Redesigning a minibinder against a bacterial heme oxygenase

The target is the biliverdin-producing heme oxygenase from Sphingobacterium, possibly a single domain of it. Heme oxygenases break heme down to biliverdin, releasing iron and carbon monoxide. Everything below is computed: the structures are models, and each verdict on binding comes from a structure prediction rather than an assay.

Target sequence: MNNQILKQQTQGFHDKIEQIMHADLLFKNRFTREHYKQLITHSYRYITAVLPKVKDDWKDLSKLLLQKQQALLVDLKHLHVEEVSSSLAINATSSYYKLGMIYIVLGAMLGNKMILNKLKQYPEFEGYPFAYLSEHQEQLSSLWKDFQTLINSLDSGQLQEVIRGAKDGYLLFGQQ

The binder is a 63-residue minibinder, and every trial descends from one starting design.

Starting binder sequence: NSPSFFLFFGFPSDLDELLERLKAVVDELSPDDTRFVLKNVEEVDPEAVKVEDIIEKKVEAKE

Structure prediction before any mutation:
Amino acid sequence: MNNQILKQQTQGFHDKIEQIMHADLLFKNRFTREHYKQLITHSYRYITAVLPKVKDDWKDLSKLLLQKQQALLVDLKHLHVEEVSSSLAINATSSYYKLGMIYIVLGAMLGNKMILNKLKQYPEFEGYPFAYLSEHQEQLSSLWKDFQTLINSLDSGQLQEVIRGAKDGYLLFGQQ
Amino acid sequence: NSPSFFLFFGFPSDLDELLERLKAVVDELSPDDTRFVLKNVEEVDPEAVKVEDIIEKKVEAKE
Repeated sequence: MNNQILKQQTQGFHDKIEQIMHADLLFKNRFTREHYKQLITHSYRYITAVLPKVKDDWKDLSKLLLQKQQALLVDLKHLHVEEVSSSLAINATSSYYKLGMIYIVLGAMLGNKMILNKLKQYPEFEGYPFAYLSEHQEQLSSLWKDFQTLINSLDSGQLQEVIRGAKDGYLLFGQQ
Repeated sequence: NSPSFFLFFGFPSDLDELLERLKAVVDELSPDDTRFVLKNVEEVDPEAVKVEDIIEKKVEAKE
């Protein structure tokens, strides 16, 4: 299945992001406010850079990204982050390359659910809005199944462009 | 000294992949944390994961 190929060929890039974002500290109860701020800031920079590049090709998926961007602004305000500049360079050439960049965000939804539910157990995060991590949680199953259906419908050339976009997306997400 | 990989990004595609990911962090996850992870996956795709079946196998292996 195309979804398994996509995951398998991008898994090394995904694992690198987990290392950069200190995912190993979450279940050790050592994930800090600064690690959380890093997650929110990296997610905002990535979505802000990607959104204008994909909105004409993927209108419905772009609405989801806009909603996540707006949720991230709520969290940044709570964190007292006044300015997050995005200078990420994106040279997207095909709609399926752009779909691969969207995969980074949609593929994170299960991880976001786990982070949210674990951080709610941390006393130091009491009262946090968690707007980004909470966004689309009620629609998660249907959104992911719809995305999997889309990916499974692609021919091999289209799938290779998705994989290329996803790899570049992970690299861009990891840039400071 | 411990694996740092979680299901932070991306979905497991099936039970075998989920078990493979858990094996990468088995020393880092208590049985309670394992149940927590599996229940969160089950809530998203109950047909892909049967939490009680996986927990029963893990408990039996320890006895």

The target site is built from helices. Its greasy part includes Ala23, Phe27, Leu106, Leu110, Met114, Leu140 and Trp144. Around this lie basic Lys7, Lys113 and Lys118, acidic Asp15 and Glu18, and polar Gln4, Gln11 and Asn117. The binder meets it with a phenylalanine-rich loop (residues 5 to 11), the first helix through Glu17 and Arg21, and the second helix from Asp33 to Val44. In each trial, mutations were made to the best design so far, called the parent.

Trial 1 was D45F. Asp45, in the loop after the binder's second helix, had no steady contact with the target. Predicted binding was stronger, and the mutant became the parent. Phe45 now lay against target Trp144, and the whole pose shifted, with binder Phe11 leaving Leu140 for Leu106 and Gly107. A likely reason is that an aromatic ring suits Trp144 better than an acid does.

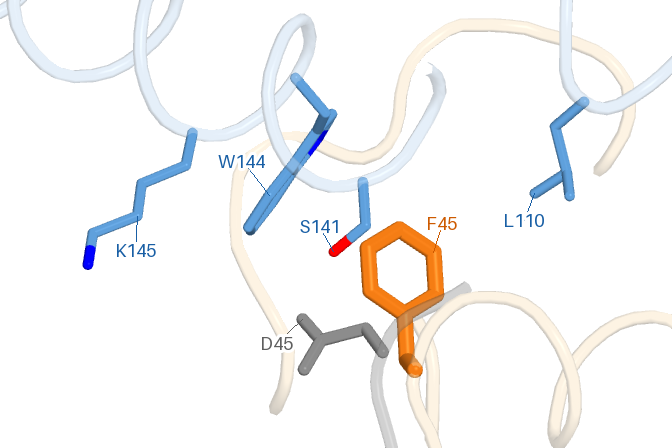
Close-up of D45F, with the old side chain gray, the new one orange and target residues, including Leu110, Ser141 and Trp144, blue. Only one of the repeated predictions is pictured each time, with dashes for its possible hydrogen bonds; the text counts only contacts that most of the models share.

Trial 2 was N40L, on the second helix. Asn40 rested on target Lys113, Met114 and Asn117 and hydrogen-bonded to Asn117. Predicted binding was weaker, so the parent stayed. Leu40 still touched Lys113 and Met114 but lost Asn117, probably because its side chain cannot hydrogen-bond. Phe11's backbone bonds to Lys7 and Gly107 also disappeared.

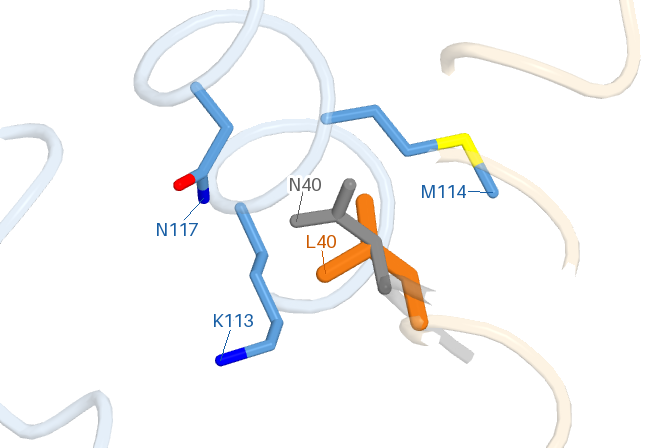
Close-up of N40L beside target residues Lys113, Met114 and Asn117.

Trial 3 was F6Y+F11L+D33E+F36Y. Phe6 sat on target Glu18 and Ala23; Phe11 reached Tyr103, Leu106 and Trp144; Asp33 formed a salt bridge with Lys118; and Phe36 covered Phe27, Asn117 and Lys118. Predicted binding was much weaker, and the parent was kept. The model could not place this variant with confidence, so there are no new contacts to read, and the blame cannot be divided among the mutations.

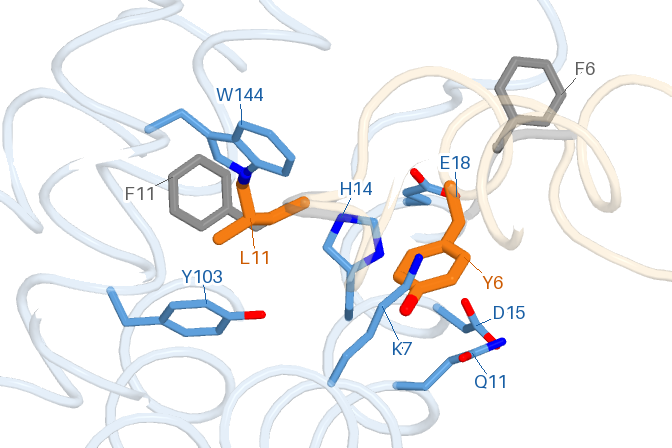
Close-up of F11L and F6Y near target residues Lys7, Glu18, Tyr103 and Trp144.

Trial 4 was F9Y+E17L+F45Y. In the parent, Phe9 touched target Gly111, Glu17 paired with Lys7, and Phe45 lay on Trp144. The prediction was again much weaker binding, with no reliable placement, and the parent stood. Leu17 cannot make the charge pair with Lys7, which may have contributed, but the trial does not separate it from the two tyrosines.

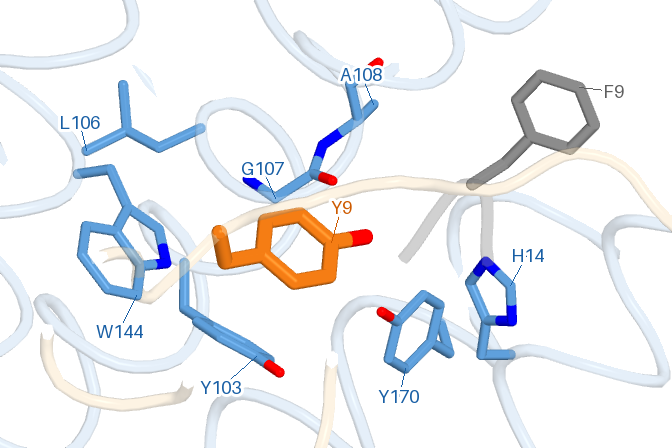
Close-up of F9Y, with the variant laid onto the earlier design's pose, near target residues His14, Tyr103, Trp144 and Tyr170.

Trial 5 was F9L, at the loop position where Phe9 touched target Gly111. Predicted binding was about the same, and the parent was retained. Leu9 kept Gly111, added Glu18 and gained a backbone hydrogen bond to His14, while neighboring Leu7 lost its backbone bond to Glu18. Both side chains are hydrophobic, which may be why so little changed.

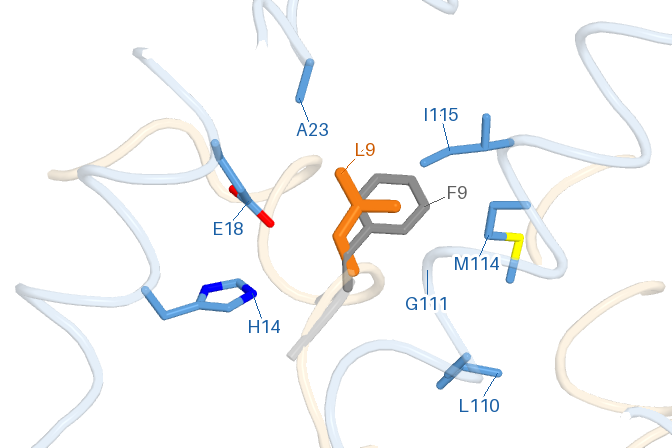
Close-up of F9L near target residues His14, Glu18, Leu110 and Gly111.

Trial 6 was L7M+F36W+V37L. Leu7 touched target Gln11 and held Glu18 through its backbone; Phe36 covered Phe27, Asn117 and Lys118; and Val37 sat on Phe27 and Met114. Predicted binding was weaker, and the parent was unchanged. Met7 gained Ala23 and Ile115, and Trp36 kept all of Phe36's contacts, but Leu37 lost Phe27. Phe11 also lost its backbone bond to Gly107. The contacts do not show which mutation was responsible.

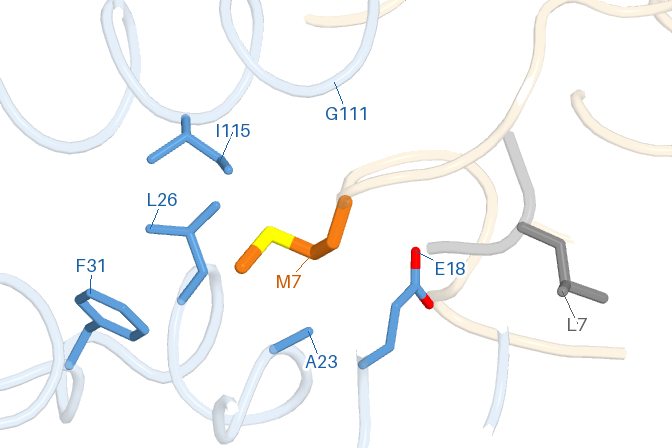
Close-up of L7M, with the old binder laid onto the new pose, near target residues Glu18, Ala23, Leu26 and Ile115.

Trial 7 was F11M. Phe11 lay among target Tyr103, Leu106, Gly107, Trp144 and Phe147, with backbone hydrogen bonds to Lys7 and Gly107. Predicted binding was stronger, and Met11 was carried into the new parent. It kept both backbone bonds and rested on Gly107, Leu110, Leu140 and Trp144. Perhaps a long, slim hydrophobic chain fits here better than a bulky ring.

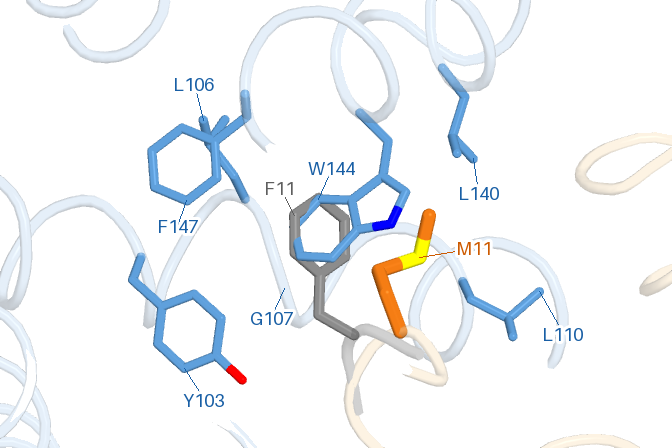
Close-up of F11M near target residues Leu106, Leu110, Leu140 and Trp144.

Trial 8 was L7D+F9Y+V37S. Leu7 only brushed target Glu18, Gly111 and Met114; Phe9 held Glu18 through its backbone; and Val37 sat on Phe27 and Met114. Predicted binding was much weaker, without a dependable pose, and the parent remained. Asp7 would bring negative charge near Glu18, a plausible handicap, though the other two mutations may share the blame.

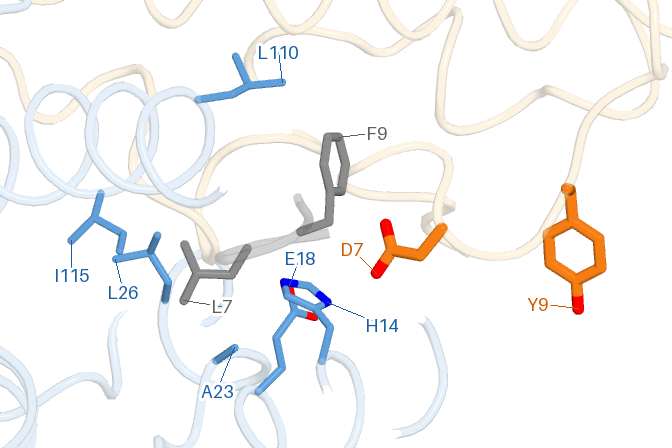
Close-up of F9Y and L7D, with the variant laid onto the earlier design's pose, near target residues His14, Glu18, Ala23 and Leu110.

Trial 9 was D14E+R21M+F36W. Asp14 hydrogen-bonded to target Gln4, Arg21 to Gln11 despite lying close to Lys7, and Phe36 covered Phe27, Asn117 and Lys118. Predicted binding was much weaker, and the parent held. Yet Glu14 kept Gln4, Met21 found Leu110, and Trp36 added Met114. The clearest loss was elsewhere, in Met11's backbone bonds to Lys7 and Gly107. The local contacts alone do not explain so large a drop.

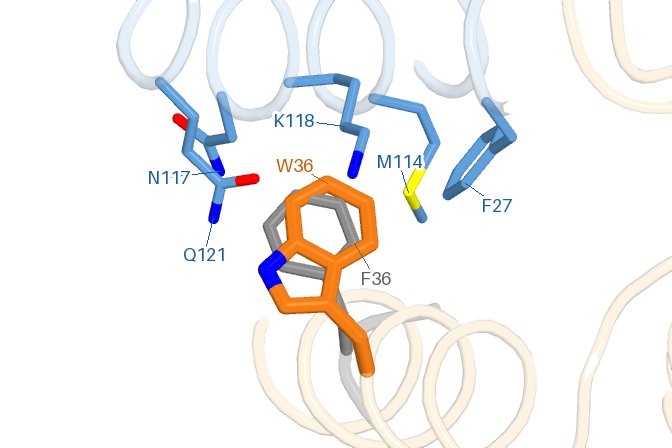
Close-up of F36W near target residues Phe27, Met114, Asn117 and Lys118.

Trial 10 was F6V, at a loop residue that made only slight contact with target Glu18. Predicted binding was about the same, and the parent was kept. Val6 touched Glu18 just as lightly, although Gly10 lost a backbone bond to His14. A side chain with so little contact probably has little to lose.

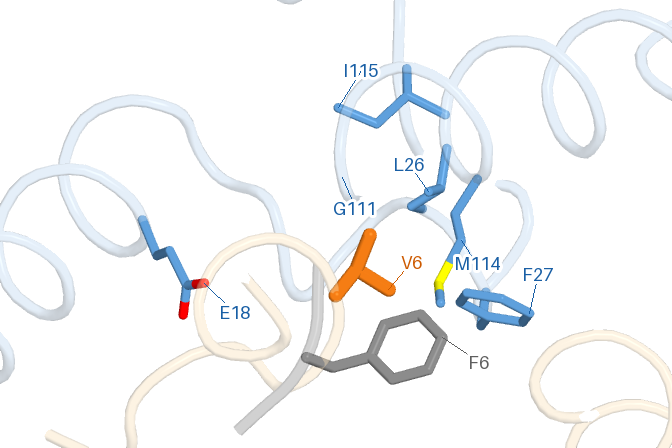
Close-up of F6V near target residues Glu18, Leu26, Phe27 and Met114.

Trial 11 was L7I+M11R+E17K. Leu7 grazed target Glu18, Gly111 and Met114; Met11 rested on Leu110, Leu140 and Trp144; and Glu17 paired with Lys7. Predicted binding was weaker, and the parent stayed. Ile7 had no steady contact, and Lys17 moved to Gln4. Arg11 hydrogen-bonded to Thr10, Gln11, Tyr103 and the backbone of Lys7, but left the greasy patch. Losing the Glu17 charge pair may have outweighed those new bonds.

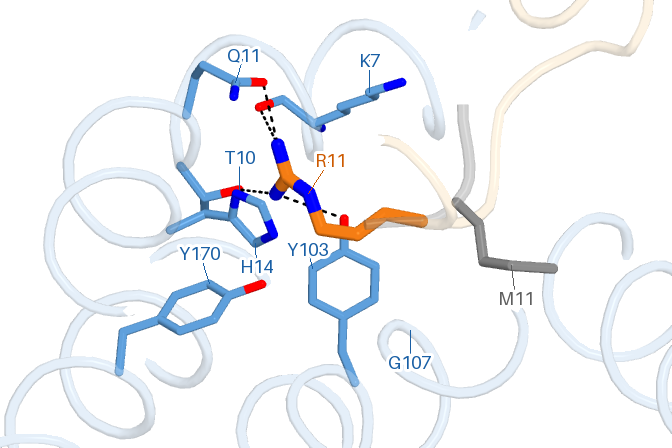
Close-up of M11R near target residues Lys7, Thr10, Gln11 and Tyr103.

Trial 12 was F5L+F6G+N40Q. Phe5 and Phe6 each made only slight contact with target Glu18, while Asn40 hydrogen-bonded to Asn117 and sat on Lys113 and Met114. Predicted binding was stronger, and all three mutations entered the parent. Leu5 had no steady contact, Gly6 held Glu18 through its backbone, and Gln40 kept Asn40's contacts while also resting on Asn117. Gln has the same amide group on a longer chain, which may help, but the gain cannot be apportioned.

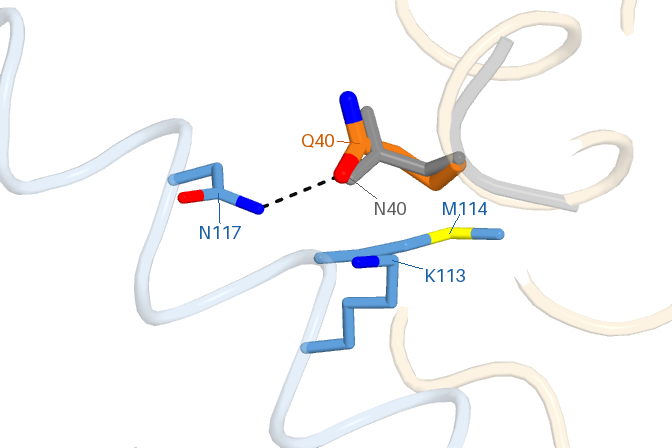
Close-up of N40Q beside target residues Lys113, Met114 and Asn117.

Trial 13 was L7R+M11L+S13D+D33N. Leu7 lay on target Ala23, Asp24 and Phe27; Met11 on Leu110, Leu140 and Trp144; Ser13 on Asn3, Gln4 and Lys7; and Asp33 paired with Lys118. Predicted binding was much weaker, the pose shifted, and the parent stood. Arg7 lost its steady contacts, Leu11 lost the backbone bonds to Lys7 and Gly107, and Asp13 gained one to Gln148. Asn33 kept Phe27 but, being uncharged, lost the Lys118 salt bridge, which is one likely cost among several.

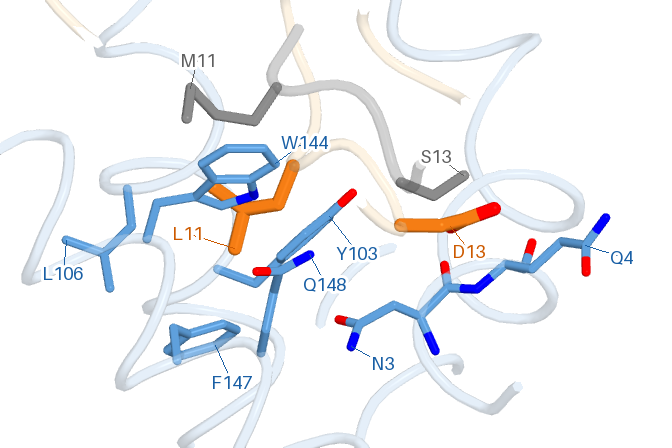
Close-up of M11L and S13D near target residues Asn3, Gln4, Tyr103 and Trp144.

Trial 14 was F9Y+D14Q+F36Y+E43K. Phe9 touched target Leu110, Asp14 hydrogen-bonded to Gln4, Phe36 covered Phe27, Asn117 and Lys118, and Glu43 paired with Lys113. Predicted binding was much weaker, with no trustworthy pose, and the parent was retained. Lys43 would set like charges against each other at Lys113, a plausible contributor that this trial does not isolate.

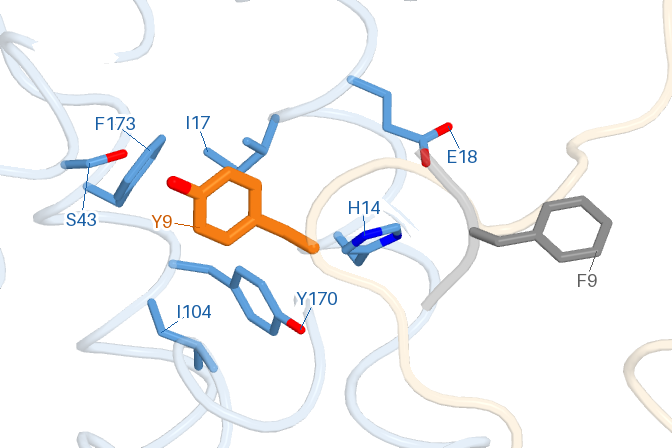
Close-up of F9Y, with the variant laid onto the earlier design's pose, near target residues His14, Ile17, Glu18 and Tyr170.

Trial 15 was L7F+G10A+S13A+D16K. Leu7 lay on target Ala23, Asp24 and Phe27; Gly10 made light contact around Lys7 and His14; Ser13 sat on Asn3, Gln4 and Lys7; and Asp16 had no steady contact. Predicted binding was stronger, and the four mutations joined the parent. Phe7 settled on Leu110 and Met114, with a backbone bond to Glu18. Ala10 rested on Lys7 and His14 and made backbone bonds to His14 and Gly107. Ala13 kept Gln4 and Lys7, while Lys16 touched nothing steadily. Greater hydrophobic contact at 7 and 10 may explain the gain, though the mutations were not tested apart.

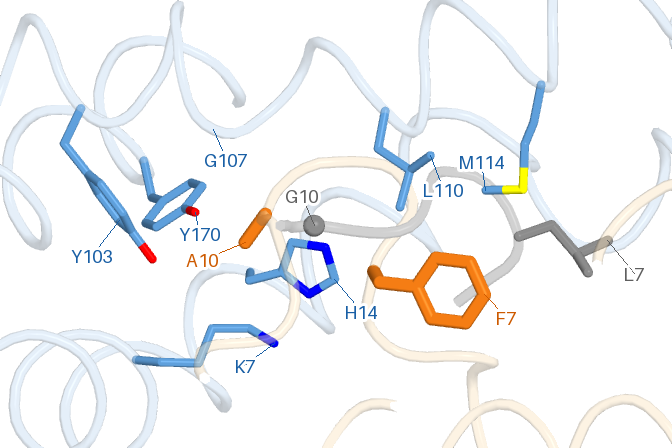
Close-up of L7F and G10A, with the old binder laid onto the new pose, near target residues Lys7, His14, Leu110 and Met114.

Trial 16 was E17K alone, replacing the first-helix residue that paired with target Lys7. Predicted binding was much weaker, no confident placement emerged, and the parent was unchanged. The probable reason is charge: a lysine here faces another lysine, so attraction becomes repulsion.

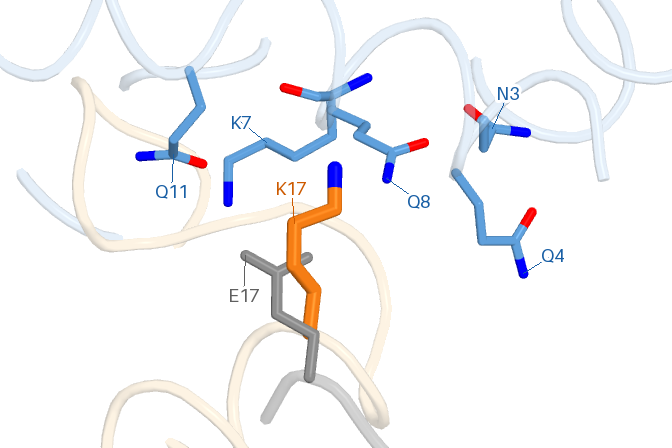
Close-up of E17K, with the variant laid onto the earlier design's pose, near target residues Gln4, Lys7 and Gln11.

Trial 17 was M11F+D33P+V37A. Met11 rested on target Gly107, Leu110 and Trp144, Asp33 paired with Lys118, and Val37 sat on Phe27 and Met114. Predicted binding was much weaker, the pose was unreliable, and the parent stayed. Pro33 cannot form the Lys118 salt bridge, a likely cost, but the mutations cannot be ranked.

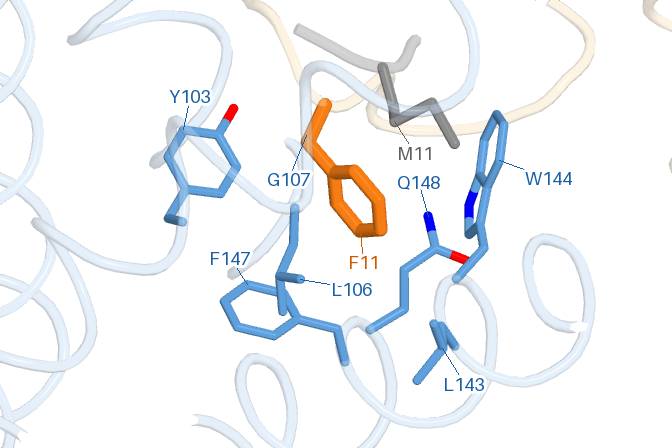
Close-up of M11F near target residues Tyr103, Leu106, Trp144 and Phe147.

Trial 18 was F7M. Phe7 lay on target Leu110 and Met114, with a backbone hydrogen bond to Glu18. Predicted binding was weaker, and the parent was kept. Met7 made only light contact with Glu18 and Leu110, and the backbone bond was gone. Met lacks the broad aromatic ring that probably covered this patch.

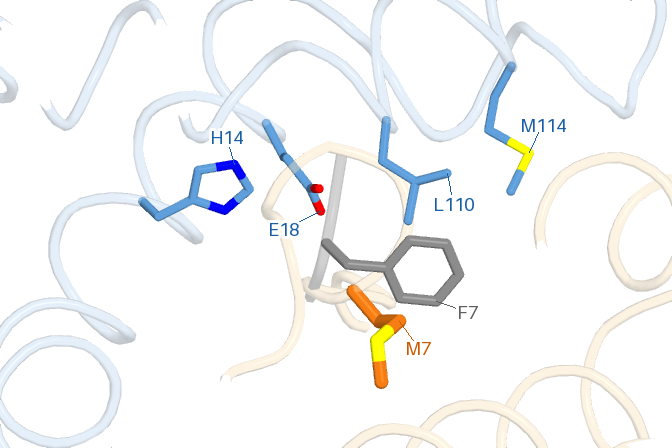
Close-up of F7M near target residues His14, Glu18, Leu110 and Met114.

The overall best is therefore the design from trial 15, with predicted binding much stronger than the start. It carries F5L+F6G+L7F+G10A+F11M+S13A+D16K+N40Q+D45F.

Final binder sequence: NSPSLGFFFAMPADLKELLERLKAVVDELSPDDTRFVLKQVEEVFPEAVKVEDIIEKKVEAKE

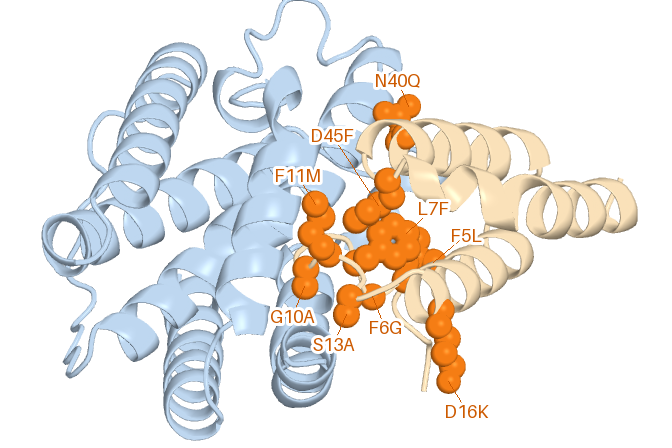
The whole final complex, with the target pale blue, the binder pale orange and the side chains that differ from the start shown as orange spheres.

What the predictions favor is a hydrophobic loop flanked by well-placed charges. Position 7 favors Phe against target Leu110 and Met114; Met was weaker there when tested alone. Position 11 favors Met near Leu110 and Trp144: replacing Phe helped by itself, while Leu, Arg and a return to Phe appeared only in weaker combinations. Position 9 should stay hydrophobic. Leu was tolerated in an earlier parent, and Tyr is suspect, having appeared only in failing combinations. Position 6 seems to need little side chain, since its useful contacts come from the backbone.

Glu17 is the clearest charge requirement, because reversing it alone was very costly opposite Lys7. Asp33 and Glu43, facing Lys118 and Lys113, are best kept acidic, though their replacements were tested only in groups. Position 40 favors an amide that can reach Asn117: Leu alone was weaker, and Gln came in with a successful group. Position 45 favors Phe on Trp144. Phe36 and Val37 are sensible to keep, as no replacement at either appeared in a stronger design, but neither was tested alone. Above all, avoid placing positive charge against the target's lysines or trading away the greasy contacts around Leu110 and Met114.